Designing an antibody Fv against a Sulfuricurvum nucleotidyltransferase family protein

A surface that mixes charged and oily side chains poses a chemical problem: a binder must cover the hydrophobic parts without leaving polar groups stripped of water and unpaired. The site on this nucleotidyltransferase family protein from Sulfuricurvum sp. is such a surface, mostly helical, with leucines and a phenylalanine among acidic, basic and amide side chains.

Target sequence: MVATNDILVKLRELKPLLAERYALTRIGLFGSFARNEASESSDIDVVVEMEGKFRSYLEVQDLLEQSLSHKIDLIRLHDHMRPRFKNRILQEALYV

Starting Fv: VH: EVQLQQSGAELVKPGASVKLSCTASGFSRRNRGMHWVKQRPEQGLEWIGRIALQDGDTKYDPKFQGKATITADTSSNTAYLQLSSLTSEDTAVYYCARNASFDYWGQGTTLTVSS VL: DIVLTQSQKFMSTSVGDRVSVTCKASQNLPDIVAWYQQKPGQSPKALIYSAKSRYSGVPDRFTGSGSGTDFTLTISNVQSEDLAEYFCQQGINLILTFGGGTKLEIK

Here is the predicted structure of the unmutated complex.
Amino acid sequence: MVATNDILVKLRELKPLLAERYALTRIGLFGSFARNEASESSDIDVVVEMEGKFRSYLEVQDLLEQSLSHKIDLIRLHDHMRPRFKNRILQEALYV
Amino acid sequence: EVQLQQSGAELVKPGASVKLSCTASGFSRRNRGMHWVKQRPEQGLEWIGRIALQDGDTKYDPKFQGKATITADTSSNTAYLQLSSLTSEDTAVYYCARNASFDYWGQGTTLTVSS
Amino acid sequence: DIVLTQSQKFMSTSVGDRVSVTCKASQNLPDIVAWYQQKPGQSPKALIYSAKSRYSGVPDRFTGSGSGTDFTLTISNVQSEDLAEYFCQQGINLILTFGGGTKLEIK
Repeated sequence: MVATNDILVKLRELKPLLAERYALTRIGLFGSFARNEASESSDIDVVVEMEGKFRSYLEVQDLLEQSLSHKIDLIRLHDHMRPRFKNRILQEALYV
Repeated sequence: EVQLQQSGAELVKPGASVKLSCTASGFSRRNRGMHWVKQRPEQGLEWIGRIALQDGDTKYDPKFQGKATITADTSSNTAYLQLSSLTSEDTAVYYCARNASFDYWGQGTTLTVSS
Repeated sequence: DIVLTQSQKFMSTSVGDRVSVTCKASQNLPDIVAWYQQKPGQSPKALIYSAKSRYSGVPDRFTGSGSGTDFTLTISNVQSEDLAEYFCQQGINLILTFGGGTKLEIK
């Protein structure tokens, strides 16, 4: 099972590329891996602040999956999210 | 456990079209990219393109534009590769595979184009 | 287009040896490079992702290394079952490309 610190290292390595291509400003890990509660079957939950183009979202997901070799649940922060969900992400997110 | 089951071998004439299939089973997870890869003897592996099964979004290597069409049926978790205007250059083994994130390849489908 | 070159098409070695398969990219890449093994008559199998990370179930004798334009798959303590062709792969421009392959023969 991939370790939380290994995930953070790979996100940090990919961040400059994502910033240049997709106007990404923040990227972080949340969910079970951020809480140290992950199992072998857990998805990697990644939160981003970036441009809102759907094609860009799909491309970032592809790059993350290549980097981490794991199923990624990618969430883009935006103003129309349910407030409780957004707050929970922000409270537990480990940004790089 | 994830398995990718591909359709059987095909023998077709030049100029025809063929549609190959790849069905994902054993997944407990949502839509992932399904990729198609061509392998001719002595030519190695050539990526054709991929489809996002849930969204239908496709991406192709430019060398296969006009030759290959990738589609999907999300209700059956099946991706399709259609090859048109077949020539002997299309004789190959065709693999479906998931993105590198999970290391799953189908068993391959042999396509023979012969007059 | 990003080209991956595996300059050695064939390599011959003996059980217990150490061998290195090289892959050179036509431009600098982030460490998003994968390695695949294809045994005769079989589908490819992933060995390494992200240049250096082993997939689950891959023996420790397979090690990925390198960065920038130069990437290496090292097989230490080569075993008879390592007879295969090895391919590097990248997809940073979202068009995936493979190296030409290196066939490893075991004497």

Nothing here is measured: the structures are computed, and each effect on binding is judged from how a structure prediction model rates the interface. Numbering is sequential along each chain. Binder residues are marked VH or VL, and all others belong to the target.

At the start, VH Arg30, VH Arg32 and VH Arg50 form salt bridges with Asp73, Glu65 and Asp62, respectively, while VL Ile32, VL Ile92 and VL Leu94 rest against target leucines. Each round is made from and compared with the parent sequence, the best design so far.

1. What does VH G33R do in CDR-H1, where the glycine has no lasting contact with the target? Predicted binding is improved, and the mutation enters the parent sequence. The arginine forms a salt bridge with Asp62 and hydrogen bonds with Gln61 and the backbone of Leu58. Its long reach and positively charged tip, rich in hydrogen bond donors, probably suit this acidic helix.

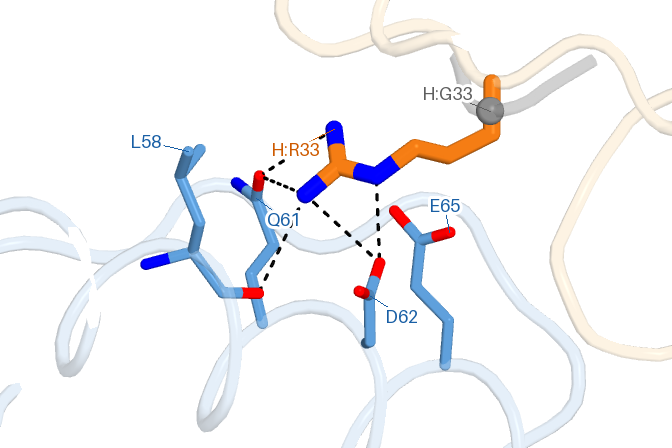
VH G33R near Leu58, Gln61, Asp62 and Glu65, with the old residue in gray, the new in orange and the target's residues in blue. These views use one predicted model apiece and draw its polar contacts as dashes; the text counts only contacts that most of the models share.

2. How does VL G91N fare in CDR-L3, where the glycine backbone hydrogen bonds to Gln66? It underperforms by a wide margin in silico and is dropped. The Fv cannot be placed reliably on the target, so no new contacts can be described. One possibility is that a backbone lying so close to Gln66 leaves little room for a side chain.

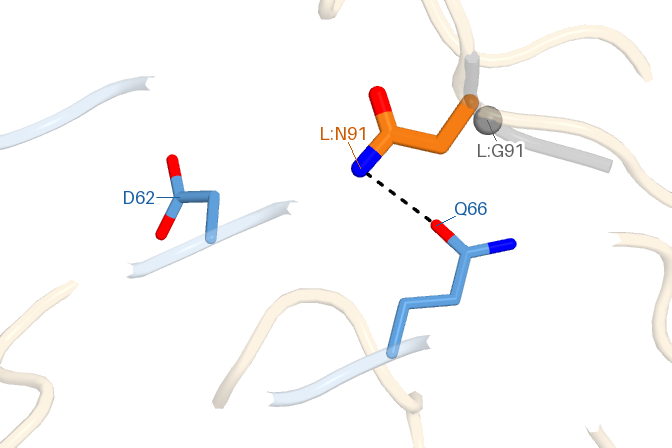
VL G91N with the target's Asp62 and Gln66.

3. What if VL G91T replaces that same glycine, whose backbone meets Gln66? Predicted binding is reduced, and glycine stays. The threonine hydrogen bonds to Gln66 and lies against it, and VH Arg32 gains contacts with Glu65 and Lys71. However, VL Ile32 loses Gln66 and VL Ser50 loses Lys10, suggesting that the added bulk shifts the neighboring loops.

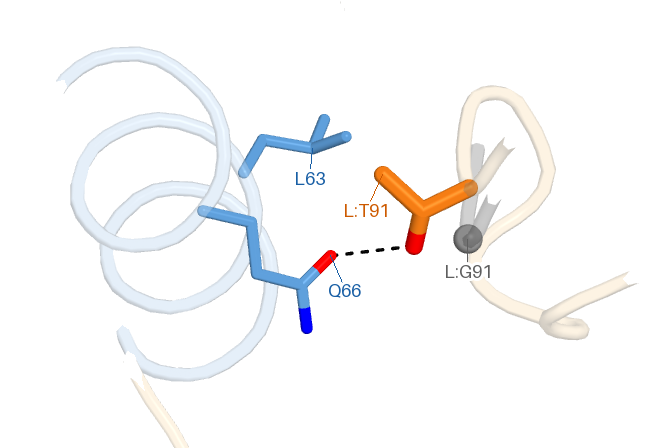
VL G91T beside the target's Leu63 and Gln66.

4. VL Ser53 in CDR-L2 hydrogen bonds to Lys10, so what follows from VL S53D? Predicted binding is essentially unchanged, and the parent sequence keeps serine. The aspartate makes a salt bridge with Lys10, while VH Arg30 comes near the like charge of Lys71. The new ion pair may be worth little more than the hydrogen bond it replaces, since charged groups are costly to pull from water.

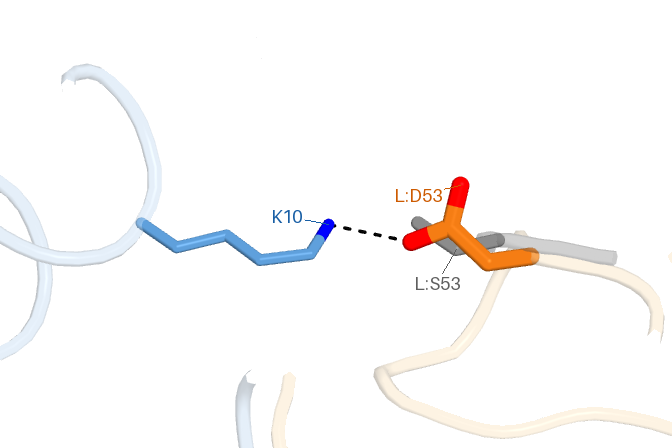
VL S53D and the target's Lys10.

5. What comes of VH D57Y in CDR-H2, where the aspartate lies against Leu58? It outperforms the parent sequence in silico and is carried forward. The tyrosine keeps Leu58 and also reaches Phe54. An aromatic ring is probably a better cover for this hydrophobic pair than a short, charged side chain.

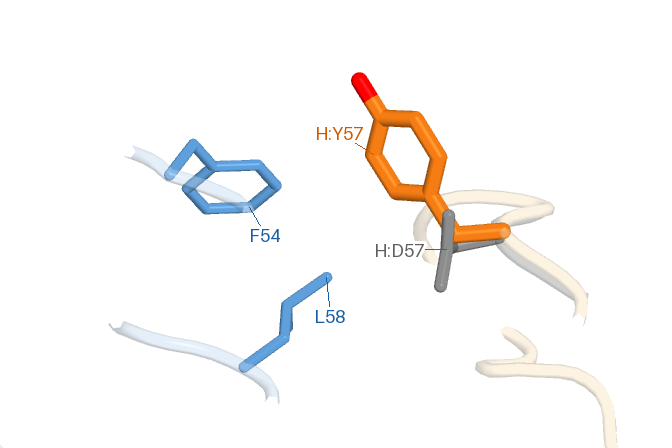
VH D57Y with the target's Phe54 and Leu58.

6. What happens when VL Y55S trims a CDR-L2 tyrosine that touches and hydrogen bonds to Ser69? Predicted binding holds about level, and the mutation is not kept. The serine has no steady contact. Elsewhere, VH Arg33 settles against Gln61, VH Asn99 meets Glu65, and VH Ala100 trades Gln66 for Asp62. Either the tyrosine contributes little or these shifts offset its loss.

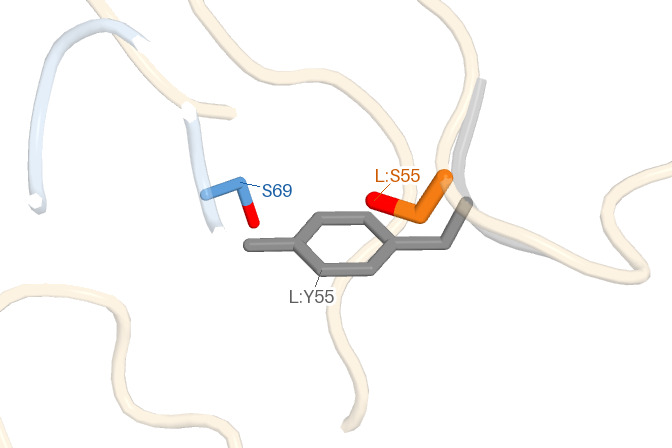
VL Y55S near the target's Ser69.

7. How does VH R33W compare with the arginine that engages Leu58, Gln61 and Asp62? It is predicted to impair binding, so arginine remains. The tryptophan leans on Asp62 and hydrogen bonds to Glu65, but the arginine's salt bridge and hydrogen bonds are gone, and VH Asp55 loses Phe54. This position seems to reward charge and hydrogen bonding more than bulk.

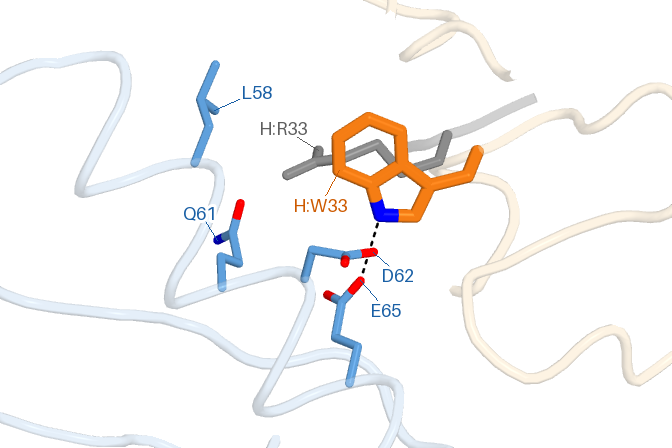
VH R33W among the target's Leu58, Gln61, Asp62 and Glu65.

8. What do VH R33D, VL S50A and VL G91E do together? In the parent sequence, the arginine engages Leu58, Gln61 and Asp62, the serine hydrogen bonds to Lys10 and the Ser67 backbone, and the glycine bonds to Gln66. Predicted binding is sharply reduced, and the set is discarded. No dependable binding arrangement emerges. Repulsion from Asp62, a missing hydroxyl and crowding at Gln66 are all plausible causes, but their shares cannot be separated.

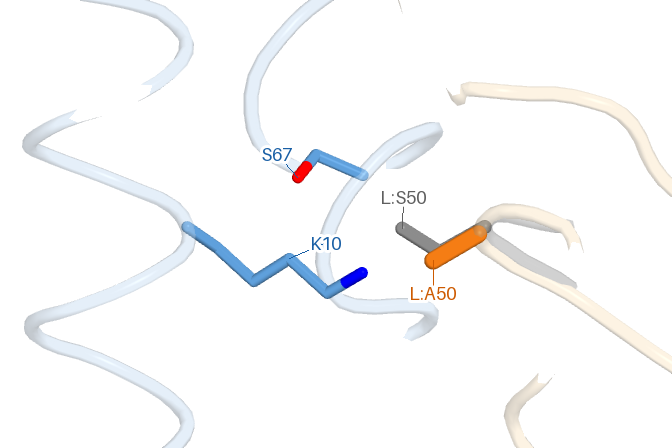
VL S50A with the target's Lys10 and Ser67, the variant superimposed on the parent sequence's pose.

9. What is the joint effect of VH Q54E, VH D55Y and VL I92A? The glutamine has no steady partner, the aspartate touches Phe54, and the isoleucine covers Leu17 while its backbone bonds to Arg21. The variant roughly matches the parent sequence in silico and is set aside. VH Glu54 also lacks a partner, VH Tyr55 covers Phe54 and Leu58, and VL Ala92 keeps the backbone bond but gives up Leu17. VL Ile32 loses Ser67 too. Gains and losses may cancel, or each may be small.

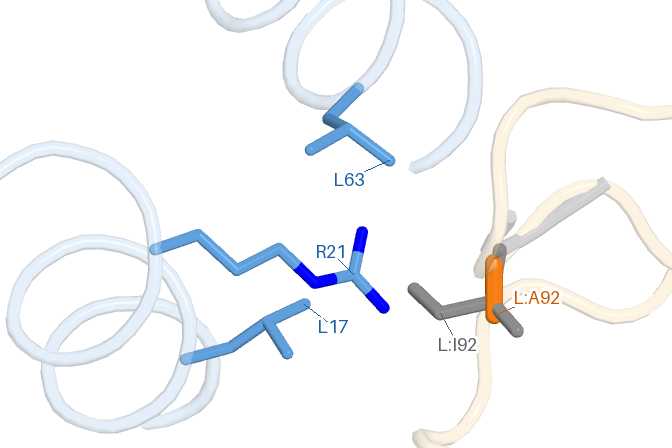
VL I92A with the target's Leu17, Arg21 and Leu63.

10. How does the Fv respond to VL I32S, VL N93D and VL L94D? The CDR-L1 isoleucine sits against Leu14, Gln66 and Ser67; in CDR-L3, the asparagine grazes Arg21 and the leucine meets Glu59 and Leu63. The combination is expected to hurt binding badly and is rejected. The modelled complex is too uncertain to assign contacts. Removing hydrophobic side chains and bringing negative charge toward Glu59 could both contribute, though no single mutation can be blamed.

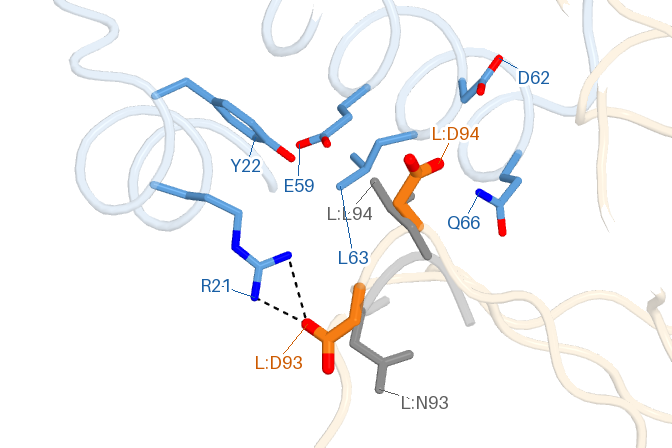
VL L94D and VL N93D with the target's Arg21, Tyr22, Glu59, Asp62, Leu63 and Gln66.

11. What about VL Y49I, at a framework tyrosine resting on Leu68 and Ser69? It underperforms in silico, and tyrosine is retained. The isoleucine touches those residues plus Gln66 and Ser67, and VL Asn93 gains a hydrogen bond to Arg21. Meanwhile, VH Ala100 loses Gln66 and VL Tyr55 loses its hydrogen bond to Ser69. The flat ring may fit this helix end better than a branched side chain, even one that touches more residues.

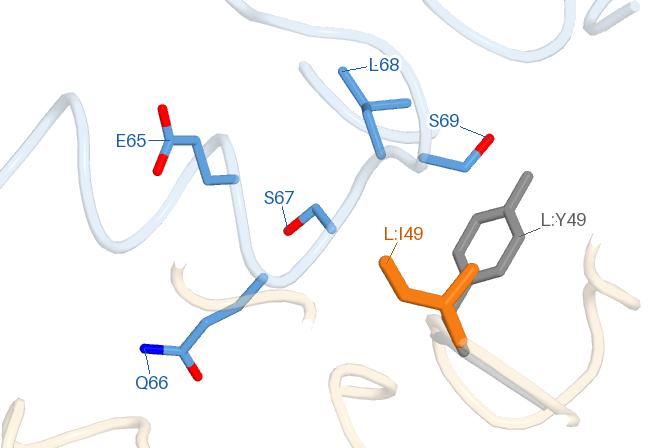
VL Y49I alongside the target's Glu65, Gln66, Ser67, Leu68 and Ser69.

12. With VH Tyr57 now present, how does VL G91N fare at the glycine whose backbone bonds to Gln66? It is again predicted to impair binding severely and is dropped. This time the asparagine can be placed, touching and hydrogen bonding to Gln66, while VH Arg30 gains Asp43 and Lys71 and VH Ala100 gains Asp62. These contacts do not explain the loss. Since threonine also fares poorly, the loop may need glycine's small size or backbone freedom.

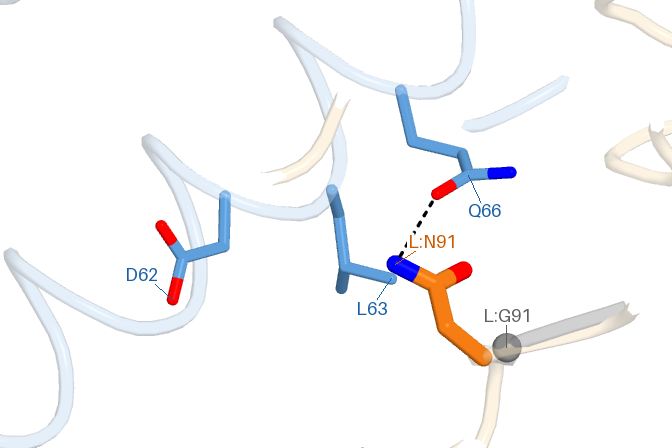
VL G91N with the target's Asp62, Leu63 and Gln66.

13. What does VL Y55F change, given that the tyrosine both touches Ser69 and hydrogen bonds to it? Predicted binding is about the same, and the parent sequence stands. Phenylalanine keeps the contact without the hydrogen bond. Together with the serine result, this suggests that the bond adds little.

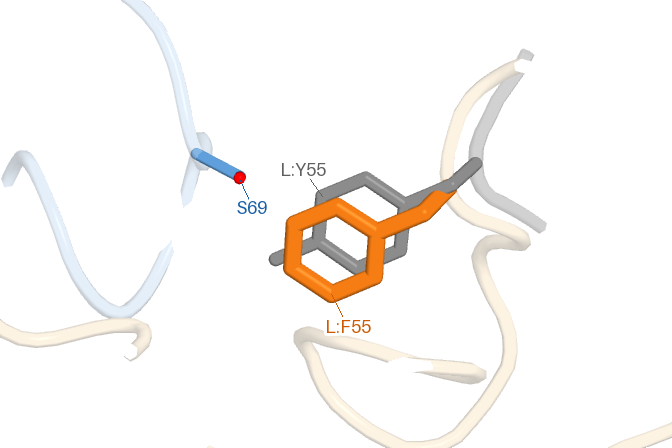
VL Y55F next to the target's Ser69.

14. What results from VL P30I, at a CDR-L1 proline with no steady target contact? It is expected to help binding and joins the parent sequence. The isoleucine only brushes Glu13 and Leu17, but salt bridges appear from VL Asp31 to Lys10 and from VH Lys59 to Glu59, and the VH Thr58 backbone bonds to Arg55. VL Ile32 loses Ser67, and VL Tyr55 its hydrogen bond to Ser69. The benefit is probably indirect, with release of the proline's constraint letting the Fv settle differently.

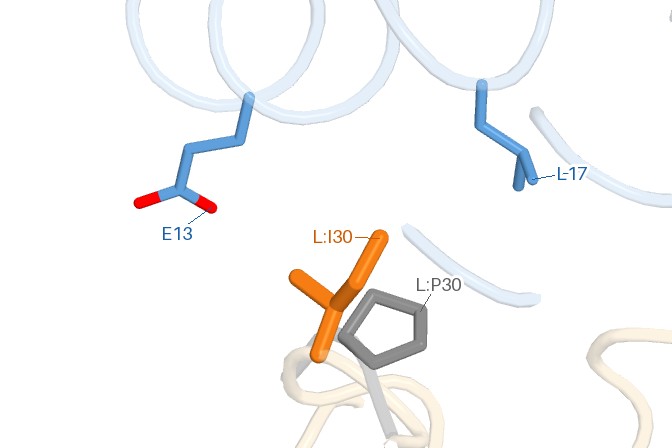
VL P30I near the target's Glu13 and Leu17.

15. Does VH R29K matter in CDR-H1, where the arginine only grazes Lys71? Predicted binding is effectively unchanged, and arginine stays. The lysine makes the same glancing contact, and VL Ile32 loses Leu14. Exchanging one positive side chain for another at the rim probably alters little.

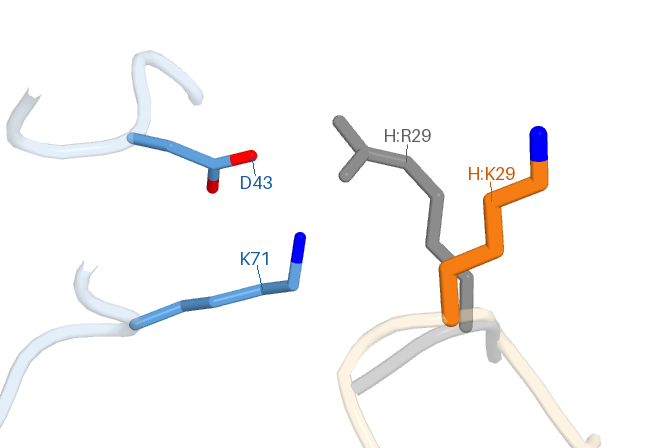
VH R29K with the target's Asp43 and Lys71.

16. What does VH D55Y do alone, replacing the CDR-H2 aspartate that touches Phe54? It runs about even with the parent sequence in silico and is not adopted in this round. The tyrosine covers Phe54 and Leu58, while VL Ile32 loses Leu14. VH Tyr57 already lies on that hydrophobic pair, so a second ring may have little to add.

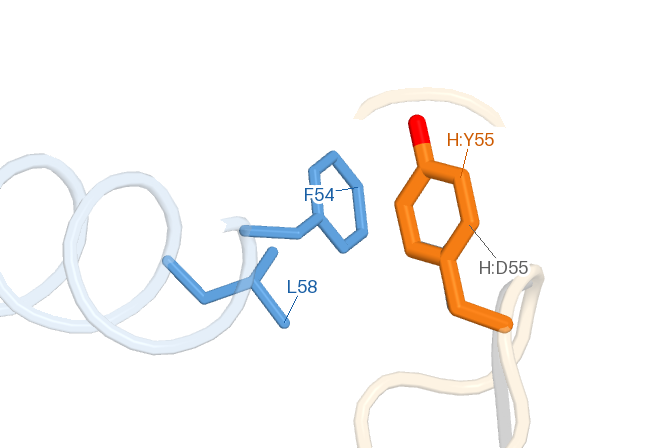
VH D55Y beside the target's Phe54 and Leu58.

17. How does VH R30T fare, when this CDR-H1 arginine pairs with Asp43, bonds to the Ser41 backbone and lies against Lys71? Predicted binding is about unchanged, as threonine fails to displace arginine from the parent sequence. Only a faint contact with Lys71 remains. The arginine's polar bonds may be offset by the cost of holding its charge near that lysine.

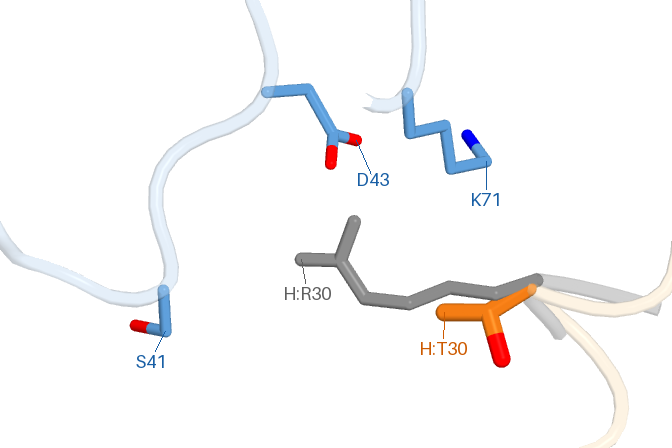
VH R30T with the target's Ser41, Asp43 and Lys71.

18. What happens when VH R30T and VH D55Y are combined with VL L96R? Beforehand, the arginine contacts Ser41, Asp43 and Lys71, the aspartate touches Phe54, and the CDR-L3 leucine just reaches Gln66. The set is predicted to improve binding, and all three mutations are kept. VH Thr30 grazes Lys71, VH Tyr55 covers Phe54 and Leu58, and VL Arg96 lies more fully against Gln66, while VL Ile32 loses Leu14. Each VH mutation is neutral alone, which points to VL Arg96, perhaps helped by the acidic helix around Gln66. It is never tested alone, however, so the gain may depend on the combination.

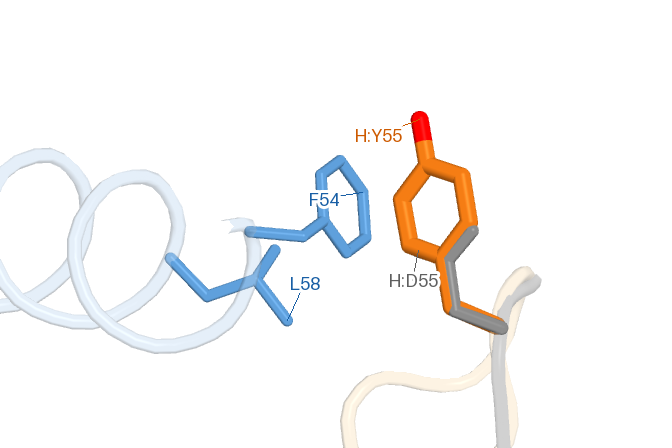
VH D55Y, one of this round's three mutations, with the target's Phe54 and Leu58.

The best design overall comes from round 18 and carries VH R30T, VH G33R, VH D55Y, VH D57Y, VL P30I and VL L96R. It far outperforms the starting Fv in silico, and its interface is predicted with confidence.

Final Fv: VH: EVQLQQSGAELVKPGASVKLSCTASGFSRTNRRMHWVKQRPEQGLEWIGRIALQYGYTKYDPKFQGKATITADTSSNTAYLQLSSLTSEDTAVYYCARNASFDYWGQGTTLTVSS VL: DIVLTQSQKFMSTSVGDRVSVTCKASQNLIDIVAWYQQKPGQSPKALIYSAKSRYSGVPDRFTGSGSGTDFTLTISNVQSEDLAEYFCQQGINLIRTFGGGTKLEIK

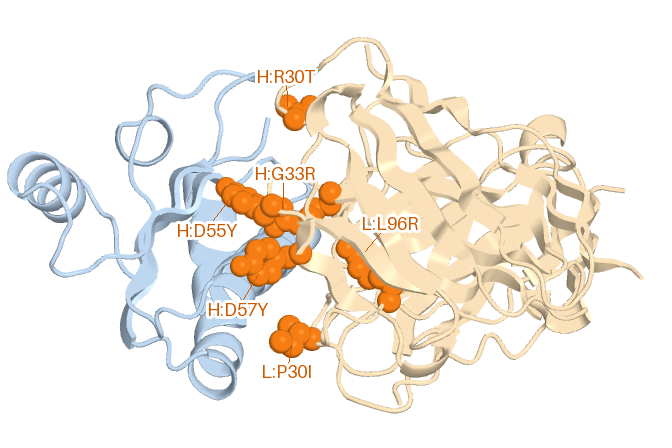
The whole final complex, with the target in pale blue, the binder in pale orange and the side chains that differ from the start as orange spheres.

What, then, does this target want from a binder? The predictions favor long, positive side chains along its acidic helix: VH Arg33 and VH Arg50 at Asp62, VH Arg32 at Glu65 and VH Lys59 at Glu59. Of these, only VH Arg33 is tested directly, and it outperforms both glycine and tryptophan. They also favor an aromatic ring at VH position 57 over Phe54 and Leu58, with a second tolerated at VH position 55.

In VL, they favor glycine at position 91 beside Gln66, tyrosine at 49, isoleucine over proline at 30 and, in combination with the VH mutations, arginine at 96. Hydrophobic side chains at VL positions 32 and 94 appear worth keeping, although that evidence comes from a combined change. VH positions 29 and 30 and VL positions 53 and 55 tolerate the substitutions tried. The predictions argue against adding a side chain at VL position 91, trading charge for bulk at VH position 33 and, more tentatively, placing acidic residues opposite the acidic helix.